Client: How does a small helical binder cover a site where greasy patches lie among charged side chains and polar loops? The target is bacterial 2-dehydropantoate 2-reductase.

Target sequence: MVKVAIAGIGGVGGYFGGKLAQYYQNSEEVAVYFIARGENEKVIRQQGISVETPSENFTAQPRLVTSDPLQIGEVDLLICCTKSYDLEQSITQLKPCISHNTVILPLLNGIDSYDRIKAVYPENEVWDGCVYIVSRLTAPGHITVSGDINSLFFGSEEGTIAKLEQVLQLFKAAGINATLSQNIQQTIWEKYLFISTIATLTSYLNASMGAILEKKESIDLLHSLLHEIMQIAKAKGIIVQPDTIQKITTRMAKLPYETTSSMHSDYLSGKTTEVDSLTGYVVKLGEQLQIPTPTYTQLYTALKAREAR

Starting minibinder: MSDSRRYTLDEAMSRLQEFFQSDDLSEEAIKEAEEQAEQVIEAAKKQFEPADKVISLWLLIDEKRRR

Modelled complex:
């Protein structure tokens, strides 16, 4: 029996967890568990998880949905889909699910999940992943997916090929659009270069992408951020193409004037933000690698001060 | 030529999905996919979706092109 737990049943965890729960609902070979709380837990326990997409609608029942990891016990695969600011608390509370044989797969935004999980579980096998999906928890137990793009990329530099292929087959059998990346670090870093700089600058300047491109001072900040994060990516062994700044700038110029990031929107509405993962982690890597990040450091410091209010 | 058409987020995403399901990696297909990704971002803003959820679709197109 392969045991799979999904922690964080929001848009991402609900969709991918829902696909797994649907396919393996009556399996004697794979058991799928949800870690969920509150009304989400209650509704899923009573009615299953409801997933609505443009091409399909389904309801699925996991083997168990609970807020108590002791009811699940040790699992073979833990898929983490929490918000980045909840990661350490979540995986620490999940210790009853985590044996020394448990593989942990984070599907969070940002790129610091591997290091943060290893800090709590240094002996566990930890993978990397990212997803491309527009999915929301629209009501307790109800997931709404916009469009039919639902790609999942995962991999590990340290995992065994046999285990990685086993999980790929487990995802594909459930109808998940999964790719086992031959260089997962390259995959997640290419996304991070884009997301980190845009989230940081729109939030710091309180400005849309169009507004950023109107002022030389804002463009100079953008170029400084990109230069700093590209130096860190190169030091991490990431191939950074010579035209990366041009590509990002050109793509920003094609966006509607009022386009902004979700981190900027979270700042505007006074919500908790992922600034530590999207901005602060670049500063931390710069310190560890002894690569200066003066622009990231300045902007991170200012953004943290605003969040503390 | 044709009027500038505005799609719902679901319509724009579905059109882009056709590119990801095809084997057509011609410059014309890639250029069309990039234009459709721009429409997804515009539709996302129009429907108040956080644009950064979809802003990296160009990276997904680049990944397909490189394989």
């Amino acid at each position: 029996m392969v045991k799979v737990a999904i922690a964080g049943i929001g848009g991402v965890g609900g969709y991918f967890g829902g696909k797994l729960a649907q396919y393996y609902q009556n399996s004697e070979e794979v058991a799928v568990y949800f870690i969920a709380r509150g009304e989400n837990e209650k509704v899923i326990r009573q009615q299953g998880i409801s997933v609505e997409t443009p091409s399909e609608n389904f309801t699925a029942q996991p083997r168990l949905v609970t807020s108590d990891p002791l009811q699940i016990g040790e699992v073979d695969l833990l898929i983490c889909c929490t918000k980045s600011y909840d990661l350490e608390q979540s995986i620490t509370q999940l210790k009853p699910c985590i044996s020394h044989n448990t593989v942990i797969l984070p599907l969070l935004n940002g790129i610091d999940s591997y290091d943060r999980i290893k800090a709590v579980y240094p002996e566990n096998e930890v993978w990397d992943g990212c997803v491309y999906i527009v999915s929301r928890l629209t009501a307790p137990g109800h997931i709404t997916v916009s469009g039919d793009i639902n790609s999942l990329f995962f991999g590990s530099e340290e995992g065994t090929i046999a285990k990685l292929e086993q999980v790929l087959q487990l995802f594909k059998a459930a109808g998940i659009n999964a790719t086992l990346s031959q260089n997962i670090q390259q995959t997640i870093w290419e996304k991070y270069l884009f997301i980190s700089t845009i989230a940081t600058l729109t939030s710091y300047l309180n400005a849309s992408m169009g507004a950023i491109l109107e002022k030389k001072e804002s463009i100079d900040l953008l170029h400084s951020l990109l230069h700093e994060i590209m130096q860190i990516a190169k030091a991490k062994g990431i191939i950074v193409q010579p035209d990366t700044i041009q590509k990002i700038t050109t793509r920003m110029a094609k966006l509607p004037y009022e386009t902004t990031s979700s981190m900027h929107s979270d700042y505007l509405s006074g919500k908790t933000t992922e600034v530590d993962s999207l901005t602060g982690y670049v500063v931390k890597l710069g310190e560890q690698l002894q690569i200066p990040t003066p622009t990231y450091t300045q902007l991170y410091t200012a953004l943290k001060a605003r969040e503390a209010r | 030529m044709s009027d500038s058409r505005r799609y719902t987020l679901d319509e724009a995403m579905s059109r882009l999905q056709e590119f990801f399901q095809s084997d057509d990696l011609s410059e014309e297909a890639i250029k069309e996919a990039e234009e459709q990704a721009e429409q997804v971002i515009e539709a996302a803003k129009k429907q108040f979706e956080p644009a950064d959820k979809v802003i990296s679709l160009w990276l997904l197109i680049d990944e397909k092109r490189r394989r």

Consultant: It has to bury the nonpolar surface while finding partners for the polar groups it shields from water. Every structure and outcome here is a prediction, with no measured affinity behind it. The binder has 67 residues, so any higher number belongs to the target.

Client: How would you characterise the effect of p.Glu38Asp + p.Ser56Tyr on the bound state?

Consultant: It is predicted to be destabilised, so the starting design remains the current lead. Glu38, in helix 2, forms a salt bridge with target Lys254, and Ser56, in helix 3, rests against Tyr132 and Lys191. The variant cannot be placed reliably; perhaps tyrosine is too bulky there.

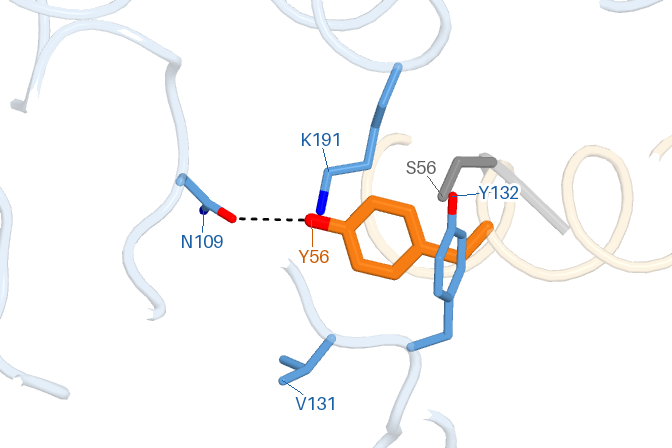
The p.Ser56Tyr site near target Tyr132 and Lys191, with the old side chain gray, the new one orange and target residues blue. These views use one predicted model apiece and draw its polar contacts as dashes; the discussion ignores those that don't recur across predictions.

Client: Is it fair to say that p.Gln47Glu + p.Pro50Tyr + p.Lys53Asp + p.Ser56Asp outperforms the current lead?

Consultant: Yes, in the predictions, and all four changes carry forward. Where Pro50 touches Ser262, Tyr50 lies along target Thr260 to Ser262 and hydrogen-bonds to Ser265. Asp53 pairs with Arg136, which lysine would tend to repel. Asp56 adds a salt bridge to Lys191 and a hydrogen bond to the Ile133 backbone, while Glu47 reaches Ser146. The binder also shifts, so credit cannot be divided.

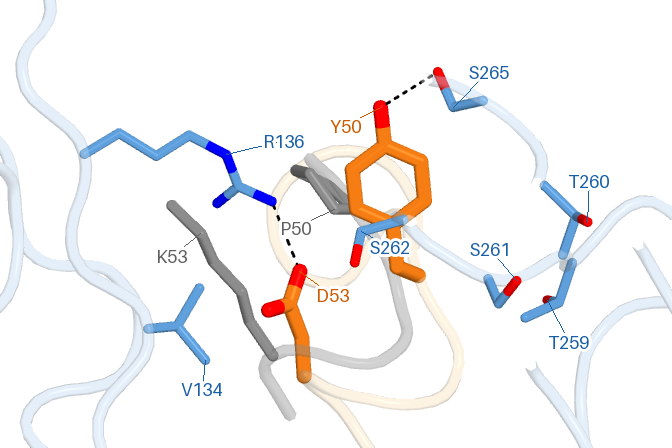
Changes p.Pro50Tyr + p.Lys53Asp, with target Arg136, Ser262 and Ser265.

Client: Would p.Met13Glu + p.Tyr50Asn + p.Asp56Ser + p.Trp58Phe make the binder better?

Consultant: Probably not; it looks far worse, with no dependable placement. This step shrinks Tyr50, removes the charge facing Lys191 and trims the ring lying against Arg251, Lys254 and Leu255. It also puts an acid where Met13 touches Asp148. Any of these might contribute.

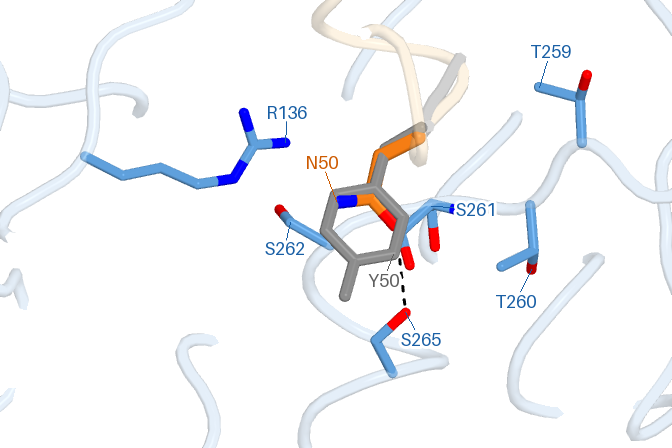
The p.Tyr50Asn site beside target Thr260, Ser262 and Ser265.

Client: Would p.Ile41Met + p.Tyr50Leu compromise the hold on the target?

Consultant: Yes, the predicted loss is large, and the binder's position becomes uncertain. In the current lead, Ile41 touches Pro256. Leucine lacks both the flat ring and the hydroxyl of Tyr50, which may matter against a serine-rich surface.

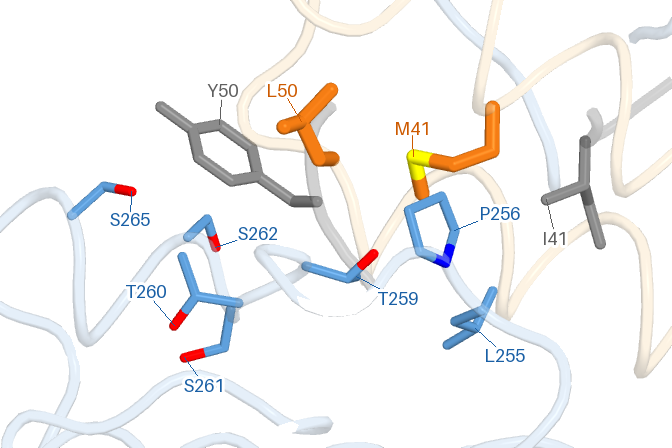
Changes p.Ile41Met + p.Tyr50Leu, with target Pro256, Ser262 and Ser265.

Client: Is p.Tyr50Pro + p.Asp53Lys favourable or unfavourable for binding?

Consultant: Strongly unfavourable, as modelled, and no trustworthy complex emerges. Restoring these starting residues removes the partners of Ser265 and Arg136. That suggests at least one of Tyr50 and Asp53 is important to the current lead.

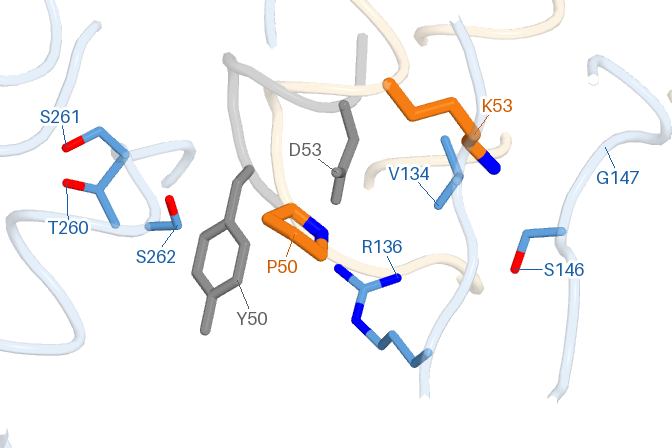
The p.Tyr50Pro + p.Asp53Lys variant laid onto the earlier pose, near target Arg136 and Ser262.

Client: What does p.Glu34Arg + p.Lys45Met + p.Phe48Leu + p.Ala51Gly do to the bound state?

Consultant: It is expected to destabilise it. Reversing the charge at 34 breaks a salt bridge with Arg251. Leu48 keeps Val134 but loses Gly147, and Gly51 lacks the methyl that touches Ile198. Met45 spreads from Pro256 onto Lys254 and Leu255, apparently without making up the difference.

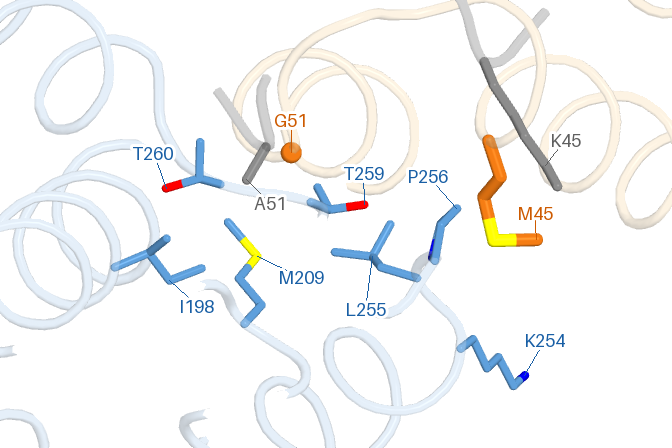
Changes p.Lys45Met + p.Ala51Gly, with target Ile198, Pro256 and Thr260.

Client: Does p.Met13Arg + p.Phe20Met + p.Ile55Phe + p.Leu60Met outperform the current lead?

Consultant: No, it is predicted to underperform badly. Arg13 retains Ile149 but leaves Gly147 and Asp148, and Met60 slips off Phe153. Position 20 stays marginal. Phe55 reaches beyond Phe194 to Arg251, Met252 and Leu255, so wider contact at one position is no guarantee of improvement.

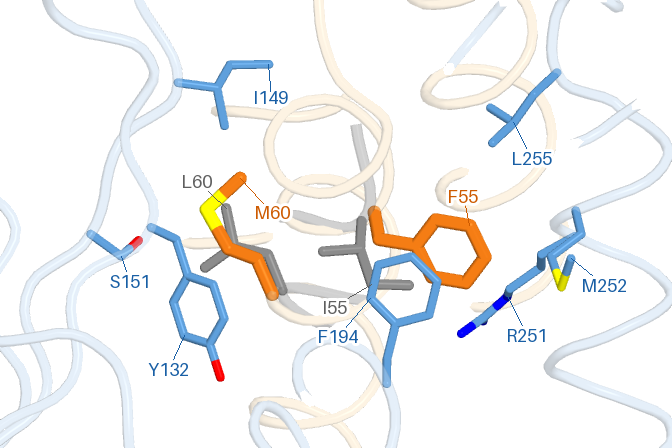
Changes p.Ile55Phe + p.Leu60Met, with target Tyr132, Phe194 and Arg251.

Client: Would p.Met13Glu + p.Glu49Lys improve the binder?

Consultant: Probably, yes, and this becomes the current lead. Glu13 keeps methionine's contacts with Gly147 and Ile149 and adds a hydrogen bond to the Asp148 backbone. Residue 49, previously just grazing Thr260, now bonds to it backbone to backbone, so any benefit from the lysine side chain may be indirect.

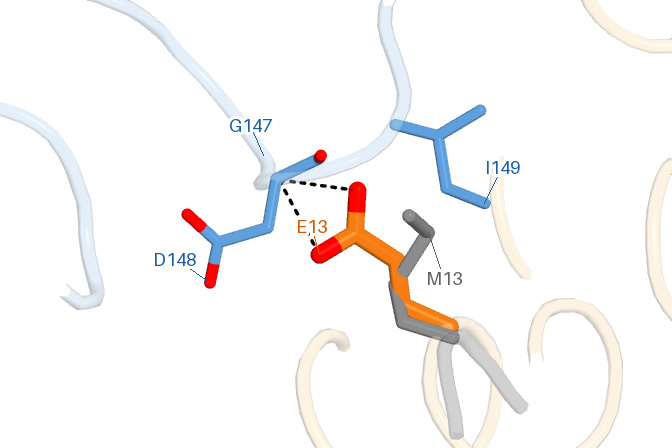
The p.Met13Glu site beside target Gly147, Asp148 and Ile149.

Client: Is p.Phe48Leu + p.Asp52Glu likely to loosen the hold?

Consultant: Yes, the computed hold is far weaker. Leu48 stays on Val134 but loses Ser146, while Glu52 preserves aspartate's hydrogen bonds to Ser262. The missing aromatic ring may matter, though such modest contact differences hardly explain so large a drop.

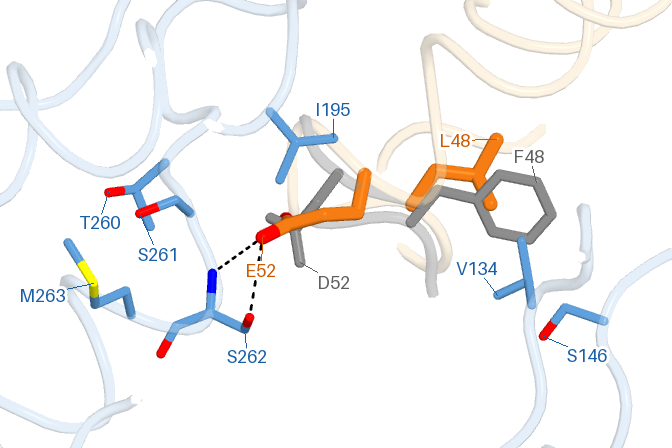
Changes p.Phe48Leu + p.Asp52Glu, with target Val134, Ser146 and Ser262.

Client: Would you call p.Glu13Tyr + p.Leu16Pro + p.Phe20Tyr + p.Glu38Asp favourable or unfavourable?

Consultant: Very unfavourable, by prediction. The binder shifts, positions 13, 16 and 20 all leave Ile149, and position 38 leaves Lys254. Proline cannot donate a backbone hydrogen bond, so it may distort helix 1.

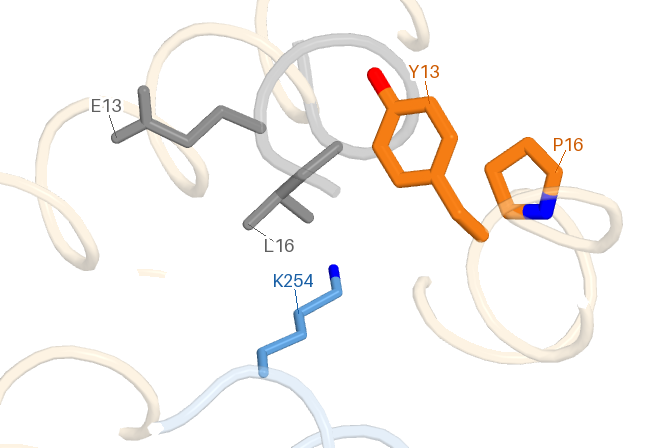
Changes p.Glu13Tyr + p.Leu16Pro, with the old binder laid onto the new pose and target Lys254 drawn.

Client: How does p.Ile55Met + p.Asp56Ser affect the bound state?

Consultant: It is modelled as essentially unaltered, and the current lead stays. Ser56 keeps Tyr132 but gives up the Lys191 salt bridge and the Ile133 hydrogen bond. Met55 keeps Phe194 and adds Arg251 and Leu255. Extra packing may offset the polar losses, or neither change may matter much.

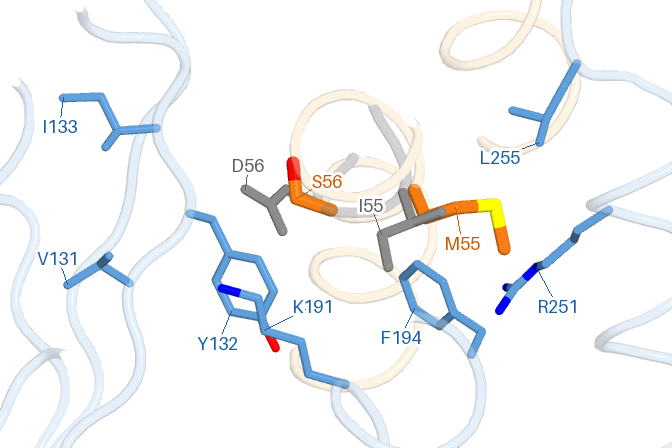
Changes p.Ile55Met + p.Asp56Ser, with target Tyr132, Lys191 and Phe194.

Client: Does p.Val54Leu + p.Asp56Phe + p.Leu60Phe + p.Arg66Ser beat the current lead?

Consultant: No, its predicted binding falls far short. Leu54 sits more fully on Leu255, and Phe60 trades Tyr132 for Ser151. Phe56 and Ser66 forfeit the salt bridges with Lys191 and Glu190, respectively. Nonpolar bulk may be a poor substitute at these partly charged spots.

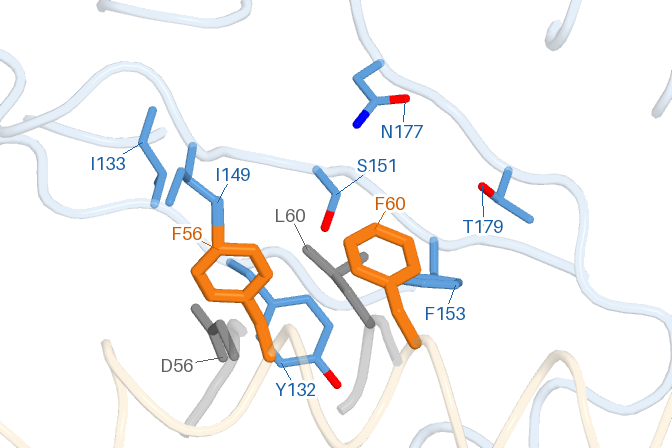
Changes p.Asp56Phe + p.Leu60Phe, with target Tyr132, Ile149 and Phe153.

Client: Would p.Glu47Ser + p.Leu60Asn make a better binder?

Consultant: Probably not; it looks much worse. Ser47 gains hydrogen bonds to Arg136 and Ser146, and Asn60 to Ser151 and the backbones of Tyr132 and Ile149. However, leucine's contact with Phe153 goes, as do the contacts of Glu13. The new bonds may not repay the cost of taking an amide out of water.

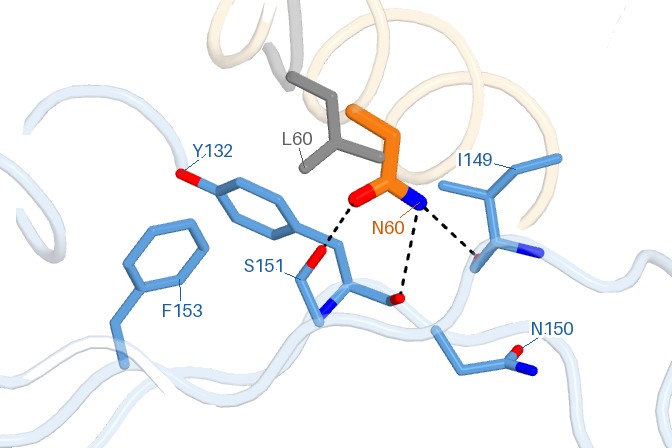
The p.Leu60Asn site among target Tyr132, Ser151 and Phe153.

Client: Would p.Glu38Asp + p.Tyr50Phe + p.Leu59Arg + p.Leu60Phe weaken the grip?

Consultant: Yes, a severe weakening is expected, with no clear binding geometry. Phe50 lacks the hydroxyl for Ser265, and Arg59 brings positive charge to where leucine meets Tyr132, Lys191 and Phe194. Both are plausible causes, but the residues facing Lys254 and Phe153 change too.

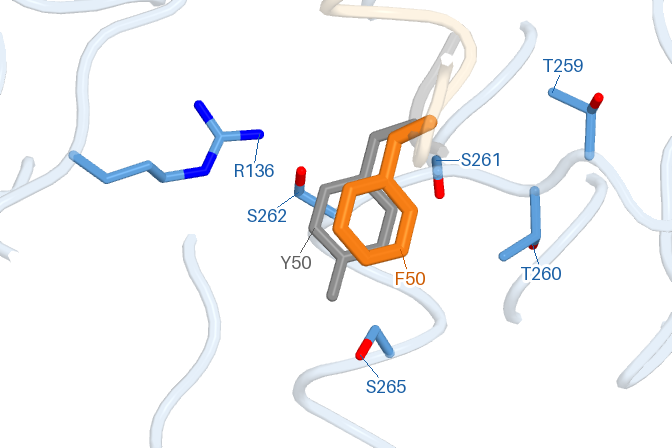
The p.Tyr50Phe site beside target Thr260, Ser262 and Ser265.

Client: Is p.Glu34Asp + p.Lys49Arg + p.Ala51Arg + p.Ile55Val favourable for binding?

Consultant: It is computed to be highly unfavourable, and the variant finds no convincing position. Lys49 and Ala51 both bond to the Thr260 backbone, with alanine tucked against Ile198, where arginine may not fit. The shorter Asp34 and Val55 might also struggle to reach Arg251 and Phe194.

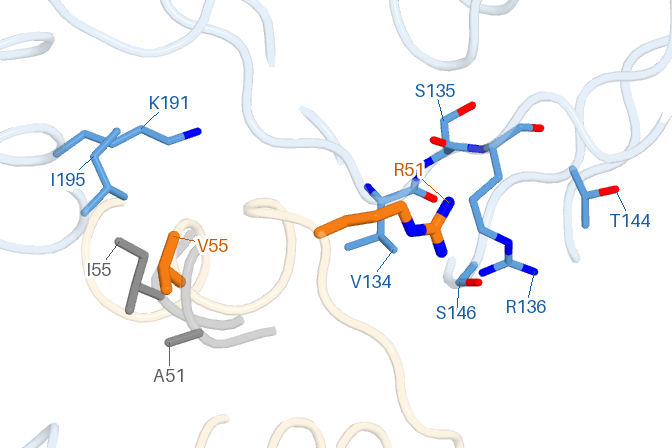
Changes p.Ala51Arg + p.Ile55Val, with the variant laid onto the earlier pose and target Val134, Arg136 and Lys191 drawn.

Client: What is the impact of p.Glu38Asp + p.Asp52Glu on the bound state?

Consultant: It is predicted to be stabilised, and both changes are kept. Asp38 forms a salt bridge with Lys254, which Glu38 only touches in the current lead. Glu52 retains the Ser262 hydrogen bonds and now rests on that serine instead of Ile195. Both changes appear in earlier losing steps, so their companions seem to matter.

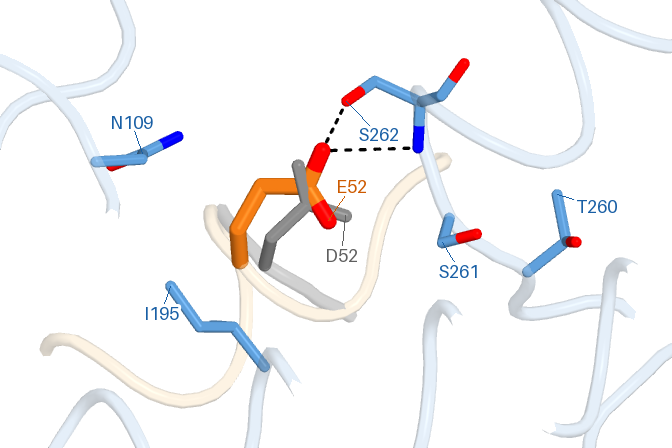
The p.Asp52Glu site near target Ile195, Ser261 and Ser262.

Client: Which design comes out best overall?

Consultant: That one, with a confidently modelled interface and predicted binding far better than at the start. It carries p.Met13Glu + p.Glu38Asp + p.Gln47Glu + p.Glu49Lys + p.Pro50Tyr + p.Asp52Glu + p.Lys53Asp + p.Ser56Asp.

Final sequence: MSDSRRYTLDEAESRLQEFFQSDDLSEEAIKEAEEQADQVIEAAKKEFKYAEDVIDLWLLIDEKRRR

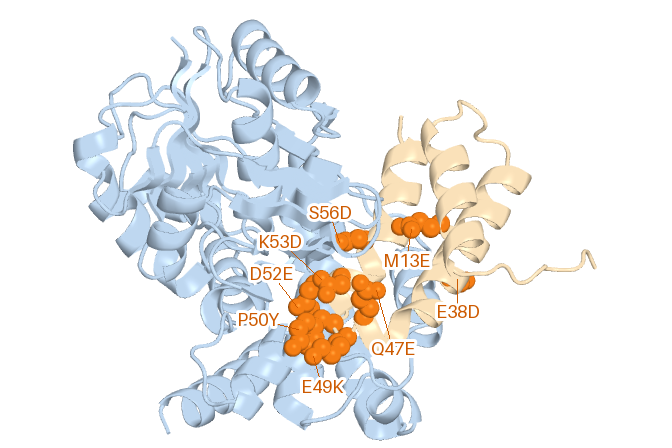
The final complex, with the target pale blue, the binder pale orange and side chains that differ from the start as orange spheres.

Client: So what does this target want from a binder?

Consultant: The predictions favour a close fit along target Thr260 to Ser265: tyrosine at binder position 50, a small alanine at 51, an acid at 52 and backbone bonds to Thr260. They favour nonpolar packing from Phe48 on Val134, Leu16 and Phe20 on Ile149, Trp58 on Leu255, and Ile55, Leu59 and Leu60 across Phe194, Tyr132 and Phe153. Around these, acids at 34, 38 and 56 meet Arg251, Lys254 and Lys191, Arg66 meets Glu190, and Glu13 bonds to the Asp148 backbone. Serine at 56 is tolerated alongside Met55.

They disfavour designs that replace Tyr50, Phe48 or Leu60, put bulk at 51 or 56, introduce proline into helix 1, or place positive charge at 34, 53 or 59. Since every step combines changes, each single-position preference remains an inference.